# Substitutions in a minibinder against a Clostridium phage head-tail joining protein

Target, a phage head-tail joining protein from Clostridium: MLLKHIKSSDLKTSVKIQIIGQYKDKDDIPREGIVDEVFKRAKIYTGSSLSLRRQETYNNLGYSIRRLKEVIIRYMELDNKAKVLVDGKVYDIKDYEDIENKKKFLLLICERVE

Starting binder: SLRRRLLRAGRRLLRVLRGASELQRRLYSRSIDNFEQAIQEAEEEAENGEDDDDAYTDEELKFELRQFRSFVRKHQNQ

This is the structural model for those sequences.
Amino acid sequence: MLLKHIKSSDLKTSVKIQIIGQYKDKDDIPREGIVDEVFKRAKIYTGSSLSLRRQETYNNLGYSIRRLKEVIIRYMELDNKAKVLVDGKVYDIKDYEDIENKKKFLLLICERVE
Amino acid sequence: SLRRRLLRAGRRLLRVLRGASELQRRLYSRSIDNFEQAIQEAEEEAENGEDDDDAYTDEELKFELRQFRSFVRKHQNQ
């Protein structure tokens, strides 16, 4: 696992972070949906590209390796539920980690919605 | 230098947005926060002479500037 040595130049894939929040519709009823979007460059690892030990760890946590992606972006605060749009496919951000606690890079643990 | 020009362009764009109409200036968006953070971090790196592996690259700054210009253009028509 090389996540501790991520380099800025590794972030080459364009992704969109979709922030989920509450809004009221025209009838003043609370709804949940996309309230903001942020474009980021990312480094992406597919679940099948991870070591077998790491795949086993994710499986034990209940993730599907087939639908799993690790997405690394520049640090941002993630106080809301969010999704990642990658290549036309939507992923839930199930967890995240501030890499080395440096507030430079954020690891997003993502699972495809369908 | 290219980096210094990119940072100046970024600051000019932020100033244009905040000095435009009251409506545009009041828009809250994580895109604005993200762009300001990128510019501020890159300025600090340039001031401190930082050029390590986790510093912003010129390619990243170009991307951030391009995305923010698109954001500004989109909201100028609202």
């Amino acid at each position: 696992m090389l996540l501790k040595h991520i380099k800025s130049s590794d972030l080459k894939t364009s992704v969109k972070i979709q922030i989920i929040g509450q809004y009221k519709d025209k009838d003043d009823i609370p709804r949940e949906g996309i309230v903001d979007e942020v474009f980021k460059r990312a480094k992406i690892y597919t679940g099948s590209s991870l070591s077998l030990r790491r795949q086993e760890t994710y499986n034990n946590l209940g993730y599907s390796i087939r639908r799993l992606k690790e997405v690394i972006i520049r640090y941002m605060e993630l106080d809301n539920k969010a999704k990642v749009l990658v290549d036309g496919k939507v992923y839930d951000i199930k967890d995240y980690e501030d890499i080395e606690n440096k507030k430079k890079f954020l690891l997003l643990i993502c699972e495809r919605v369908e | 230098s290219l980096r210094r020009r990119l940072l100046r362009a970024g600051r000019r764009l932020l100033r244009v947005l905040r000095g435009a109409s009251e409506l545009q200036r009041r828009l809250y968006s994580r895109s604005i926060d993200n762009f300001e953070q990128a510019i501020q971090e890159a300025e600090e790196e340039a001031e401190n002479g930082e050029d390590d592996d986790d510093a912003y690259t010129d390619e990243e700054l170009k991307f951030e500037l391009r995305q923010f210009r698109s954001f500004v253009r989109k909201h100028q028509n609202q």

Nothing was measured in a laboratory; all structures and outcomes are computed predictions.

1. N34D/E41L/E60R/Q67L was predicted to be a large setback from the starting design. Binder Asn34 had hydrogen-bonded to target Lys40, Glu41 had grazed target Arg74 and Lys103, Glu60 had formed a salt bridge with Arg74, and Gln67 had rested on target Phe39. The variant could not be placed reliably. Arginine at 60 may have repelled Arg74, but no substitution was isolated.

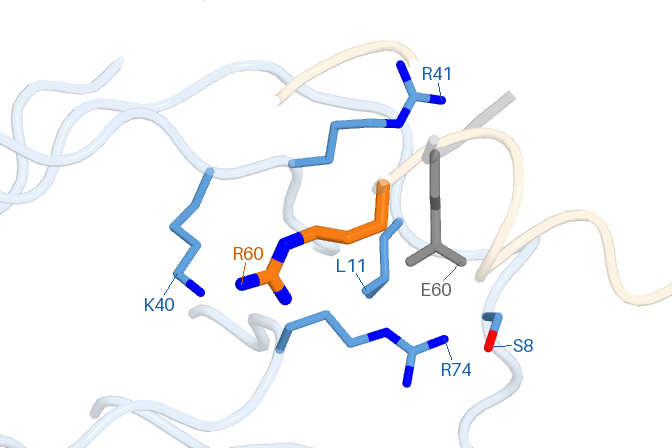
E60R overlaid on the earlier pose near target Ser8, Lys40, Arg41 and Arg74, with the old side chain gray, the new one orange and target residues blue. Here and below, any dashes link polar atoms that lie close in one sampled model; a bond that most other predictions lack is treated as absent in the text.

2. Given S31T/E45D/D54R/E59V, the binder was expected to bind much worse. Binder Ser31 had hydrogen-bonded to the target's Glu37 backbone, while Glu45, Asp54 and Glu59 had met target Lys104, Lys102 and Arg41, respectively. No dependable complex emerged. Shortening, reversing or removing acidic groups plausibly weakened the match to these basic residues.

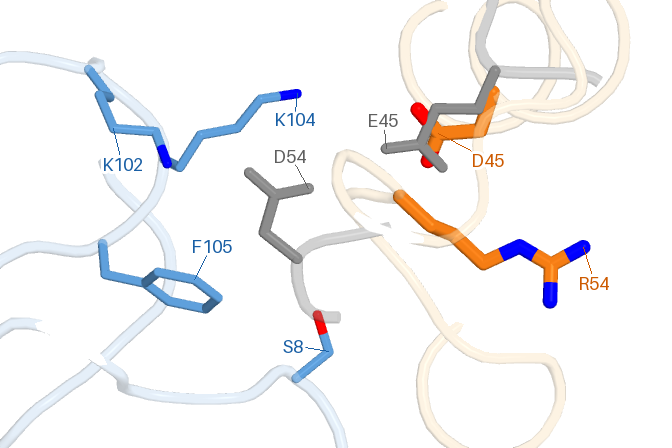
D54R and E45D overlaid on the earlier pose near target Ser8, Lys102, Lys104 and Phe105.

3. In the S29T/A55S/Y56E/Q67D variant, predicted recognition of the target was far poorer, and the binding mode was uncertain. Binder Ser29 had hydrogen-bonded to target Asp36, and the Ala55 backbone to target Ser8 and Arg74. Tyr56 and Gln67 had lain against target Arg74 and Phe39, packing that short acidic side chains may have replaced poorly.

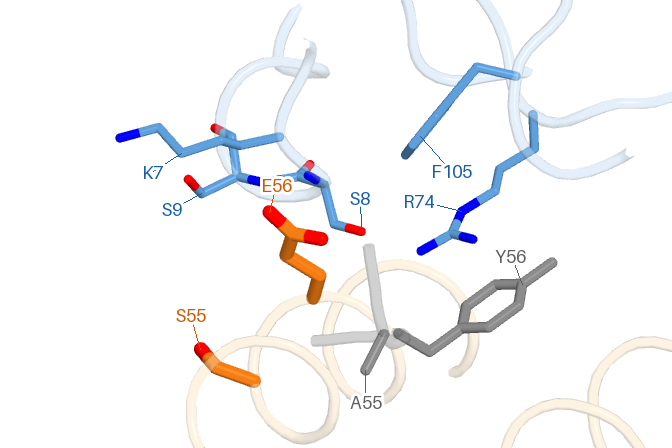
Y56E and A55S overlaid on the earlier pose near target Lys7, Ser8, Arg74 and Phe105.

4. A55E alone was likely a major setback. Binder Ala55 sat in the loop between helices 2 and 3, where its backbone bonded to target Ser8 and Arg74. Despite the positive charge nearby, glutamate left no reliable pose, suggesting that a larger side chain disturbed the loop's close approach.

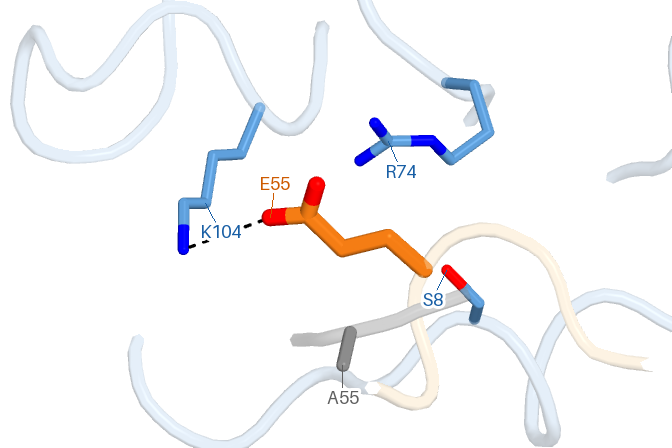
A55E near target Ser8, Arg74 and Lys104.

5. With R30A, the binder was predicted to bind much better. In helix 2, binder Arg30 had packed against target Ile19 and Asp36 and hydrogen-bonded to Asn80 and the Glu77 backbone. Alanine kept only the Ile19 contact and a backbone bond to Asp36, and binder Asp54 lost its salt bridge with target Lys102. However, binder Ser31 gained backbone and side-chain hydrogen bonds to target Asp36, so removing the long arginine may have let the helix seat better. R30A was carried forward in the best design so far.

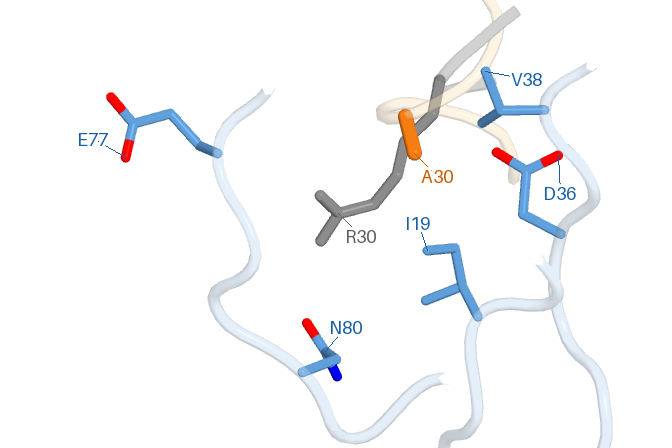
R30A near target Ile19, Asp36, Val38, Glu77 and Asn80.

6. In the D53N variant, modelled recognition was much poorer than in the R30A design. Like aspartate, asparagine in this loop position lay against target Lys7 and bonded backbone to backbone with Ser8. However, the backbones of binder residues 53 and 54 lost their bonds to the Ser8 side chain, and target Arg74 lost its links to binder Ala55 and Glu60. The negative charge beside Lys7 may have helped position the whole loop.

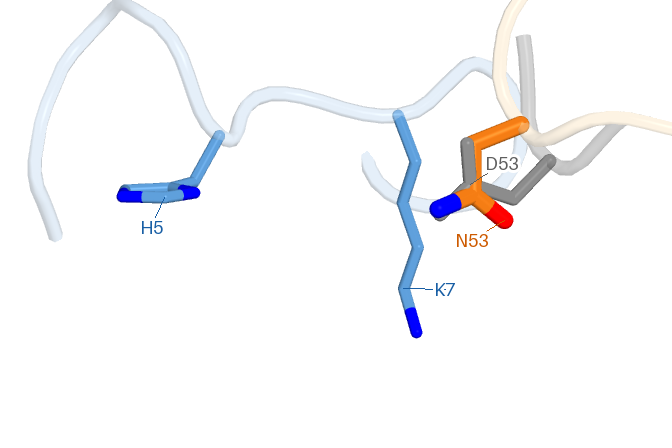
D53N near target His5 and Lys7.

7. N34W was predicted to be a severe setback. In helix 2, binder Asn34 had packed against target Val38 and hydrogen-bonded to Lys40. The tryptophan variant had no credible placement, probably because a bulky ring could neither fit against this target strand nor reproduce the amide's bond.

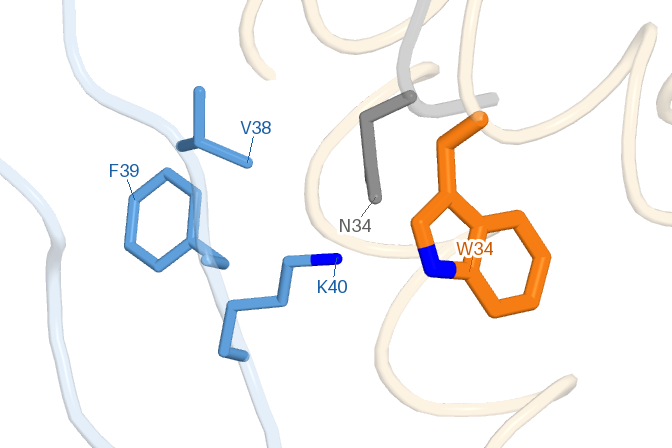
N34W overlaid on the earlier pose near target Val38, Phe39 and Lys40.

8. Given F63W, the binder was expected to bind worse. In helix 3, tryptophan covered target Phe39, Lys40 and Arg41 as phenylalanine had. Binder Glu41 and Asp54 gained salt bridges with target Arg74 and Lys102, but binder Gln67 left target Phe39, and the Asp53 backbone lost its bond to the target's Ser8 side chain. The larger ring may have shifted the binder at a cost the new charge pairs did not repay.

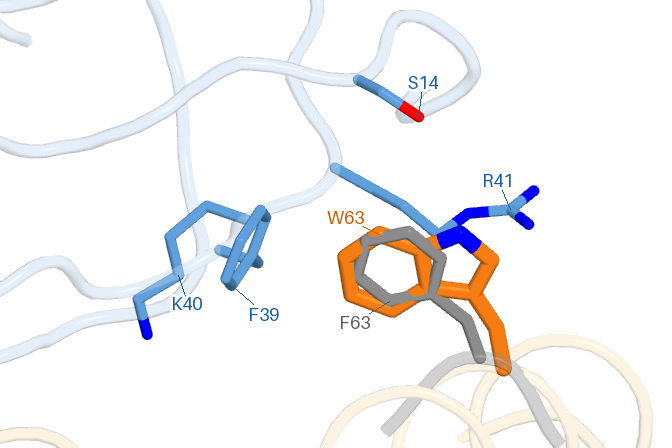
F63W near target Ser14, Phe39, Lys40 and Arg41.

9. In the Y56F variant, computed recognition was far poorer. The binder's loop ring still lay against target Arg74 without its hydroxyl, and the only loss was the bond from the binder's Asp53 backbone to the target's Ser8 side chain. The contacts did not explain so large a drop.

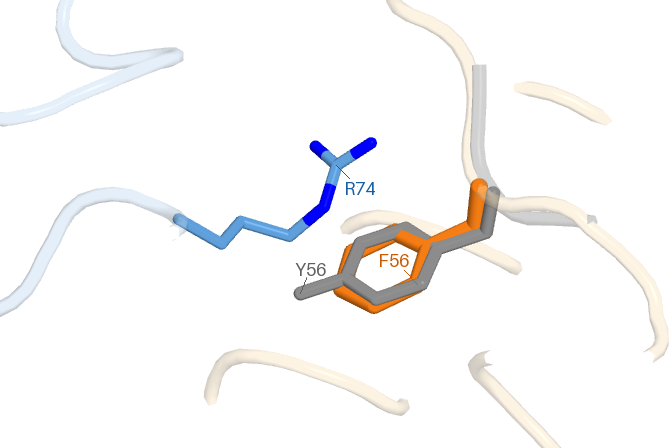
Y56F beside target Arg74.

10. S31F/E59L/F63Y/Q67R was likely a large setback, with no trustworthy pose. Phenylalanine removed the binder Ser31 hydroxyl that had bonded to target Asp36 and Glu37, and leucine removed the Glu59 charge paired with target Arg41. Positions 63 and 67, both against target Phe39, became larger and more polar. Any of these could have contributed.

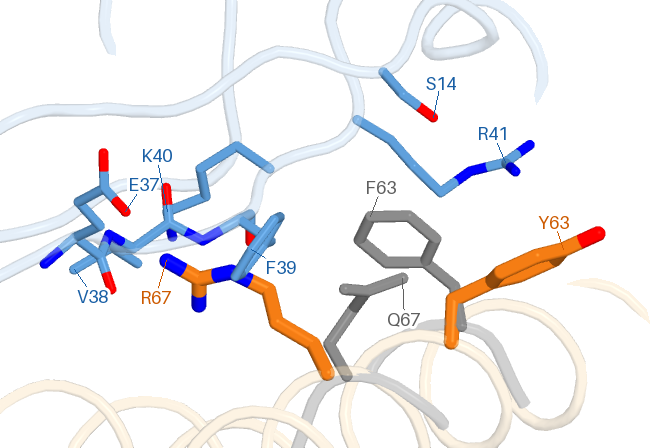
F63Y and Q67R overlaid on the earlier pose near target Glu37, Phe39, Lys40 and Arg41.

11. With Y28R/E45D/D54Y/F63H, the binder was predicted to bind much worse and could not be placed with confidence. Binder Tyr28 had rested on target Asp36, Glu45 had paired with Lys104, Asp54 had lain against Phe105, and Phe63 had covered Phe39 through Arg41. All parts of the interface were altered together, so the cause remained open.

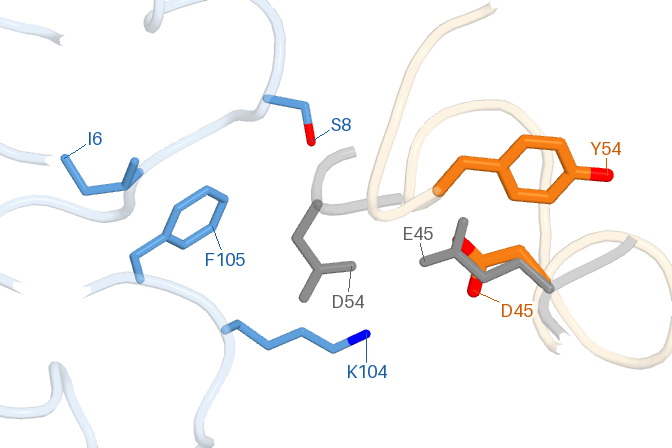
D54Y and E45D overlaid on the earlier pose near target Ile6, Ser8, Lys104 and Phe105.

12. In the D54V variant, predicted recognition was much poorer, and no dependable complex formed. Binder Asp54 had packed on target Phe105 while its backbone bonded to Ser8 and Arg74. Valine might have suited the aromatic neighbor, but aspartate probably better supported the loop's shape and matched the basic surroundings. This also fitted the earlier variants carrying arginine or tyrosine here.

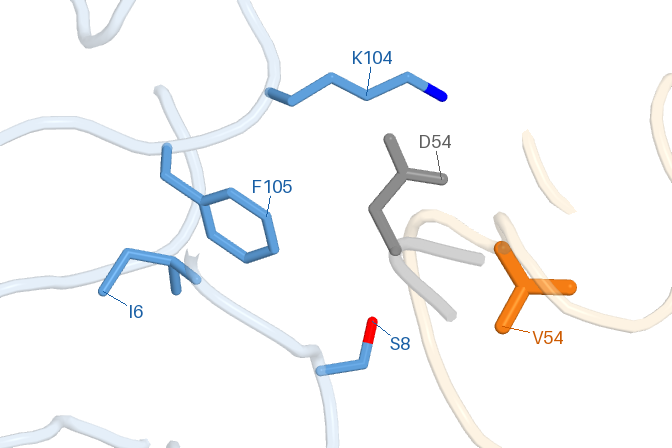
D54V overlaid on the earlier pose near target Ile6, Ser8, Lys104 and Phe105.

13. S29N was computed to be a major setback. Near the start of binder helix 2, serine and asparagine alike only grazed target Asp36. Farther away, binder Asp54 regained its salt bridge with target Lys102 and Thr57 met target Ser8, while the Asp53 and Ala55 backbones lost bonds to target Ser8 and Arg74, respectively. The effect seemed indirect, and local contacts did not account for it.

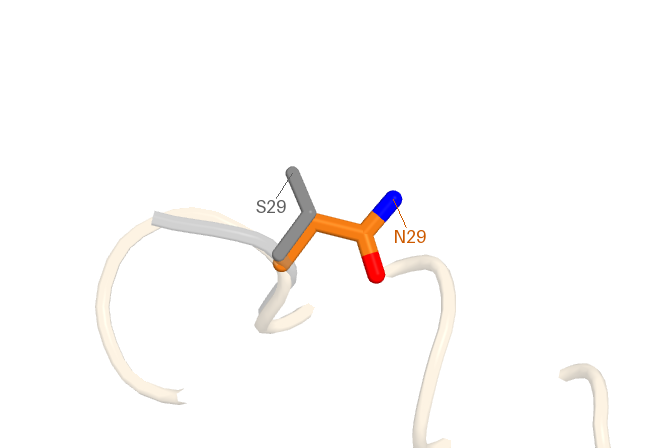
S29N, with no target residue close enough to be drawn.

14. Given S31E/D53E/E60R/F63W, the binder was expected to bind far worse, and its position was unresolved. Binder Ser31 had bonded to target Asp36 and Glu60 to target Arg74, so both replacements potentially brought like charges together. D53E lengthened the side chain beside target Lys7, and F63W had already been unfavorable alone.

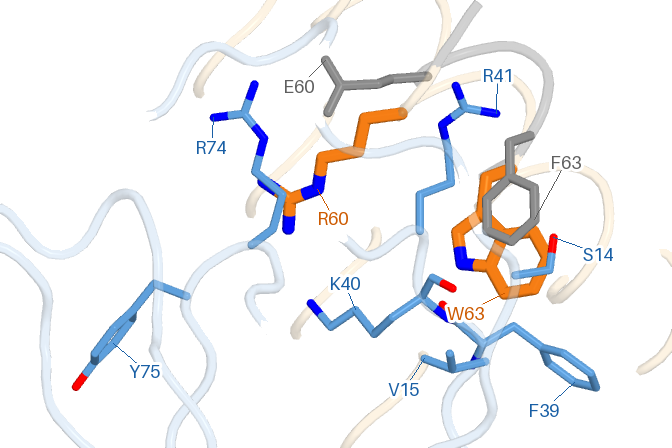
F63W and E60R overlaid on the earlier pose near target Phe39, Lys40, Arg41 and Arg74.

15. In the L27Q/Q37R/Q67N/N77H variant, predicted recognition was better. Binder Gln37 in helix 2 had hydrogen-bonded to the target's Tyr75 backbone; arginine instead packed against Tyr75 and reached the Lys103 backbone. Binder Asn67 kept the contact with target Phe39, Gln27 lost leucine's marginal contact with target Val35, and position 77 still made no lasting contact. Arginine's reach was a plausible source of the gain, although it was not tested alone. All four substitutions joined R30A in the best design so far.

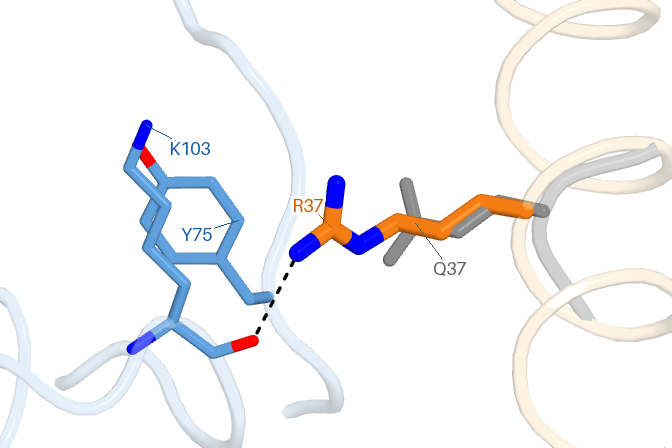
Q37R near target Tyr75 and Lys103.

16. Y28K/N34Q/D53T/A55W was likely a large setback from that design, leaving no reliable pose. Binder Tyr28 had only brushed target Asp36, but Asn34 had bonded to target Lys40, Asp53 to His5 and Ser8, and the Ala55 backbone to Ser8 and Arg74. Added bulk at 34 and 55 and lost charge at 53 echoed earlier unfavorable single substitutions, though their shares could not be separated.

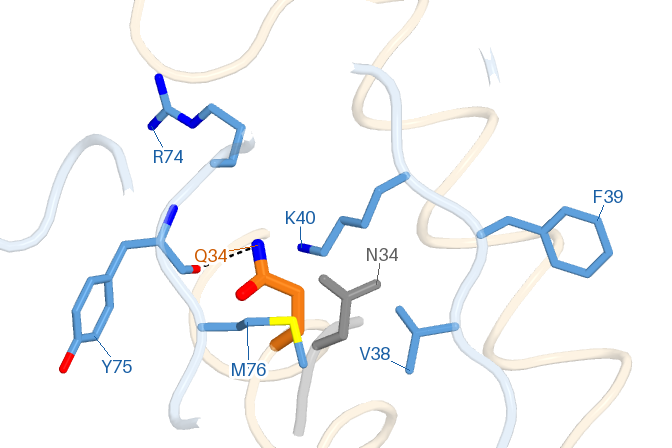
N34Q near target Val38, Lys40, Arg74 and Tyr75.

The best design overall carried L27Q/R30A/Q37R/Q67N/N77H and was predicted to bind far better than the start, with a confidently modelled interface.

Final binder: SLRRRLLRAGRRLLRVLRGASELQRRQYSASIDNFERAIQEAEEEAENGEDDDDAYTDEELKFELRNFRSFVRKHQHQ

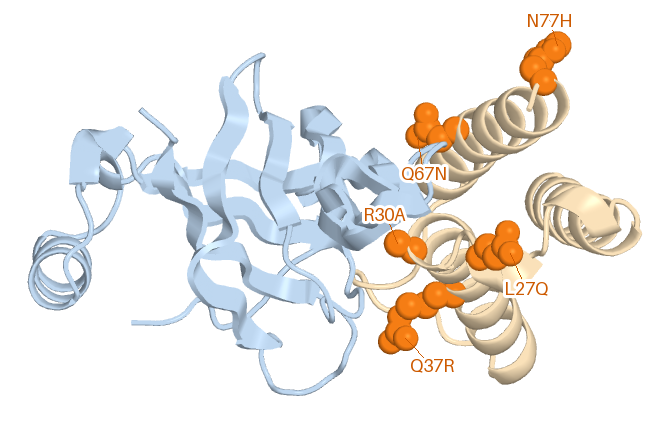
The final complex, with the target pale blue, the binder pale orange and side chains that differ from the start as orange spheres.

The predictions favored a binder that engaged this target with two helices and the loop between them. In helix 2, they favored small Ala30 against target Ile19, and compact polar Ser31 and Asn34 along the target strand from Asp36 to Lys40. Binder Arg37, against target Tyr75 and Lys103, was supported only as part of a combined change. In the loop, they favored Asp53, Asp54 and Ala55, whose backbones bonded to target Ser8 or Arg74, and Tyr56 against Arg74. In helix 3, binder Phe63 and Asn67 covered target Phe39. Acidic binder residues Glu45, Glu59 and Glu60 paired with target Lys104, Arg41 and Arg74, although none was varied alone.

The predictions disfavored arginine at binder position 30, bulk at 34 or 55, a larger ring at 63, and loss of the charge at 53 or 54. Even the conservative S29N and Y56F were costly. Extra salt bridges did not rescue variants in which the loop's backbone bonds to target Ser8 had been weakened.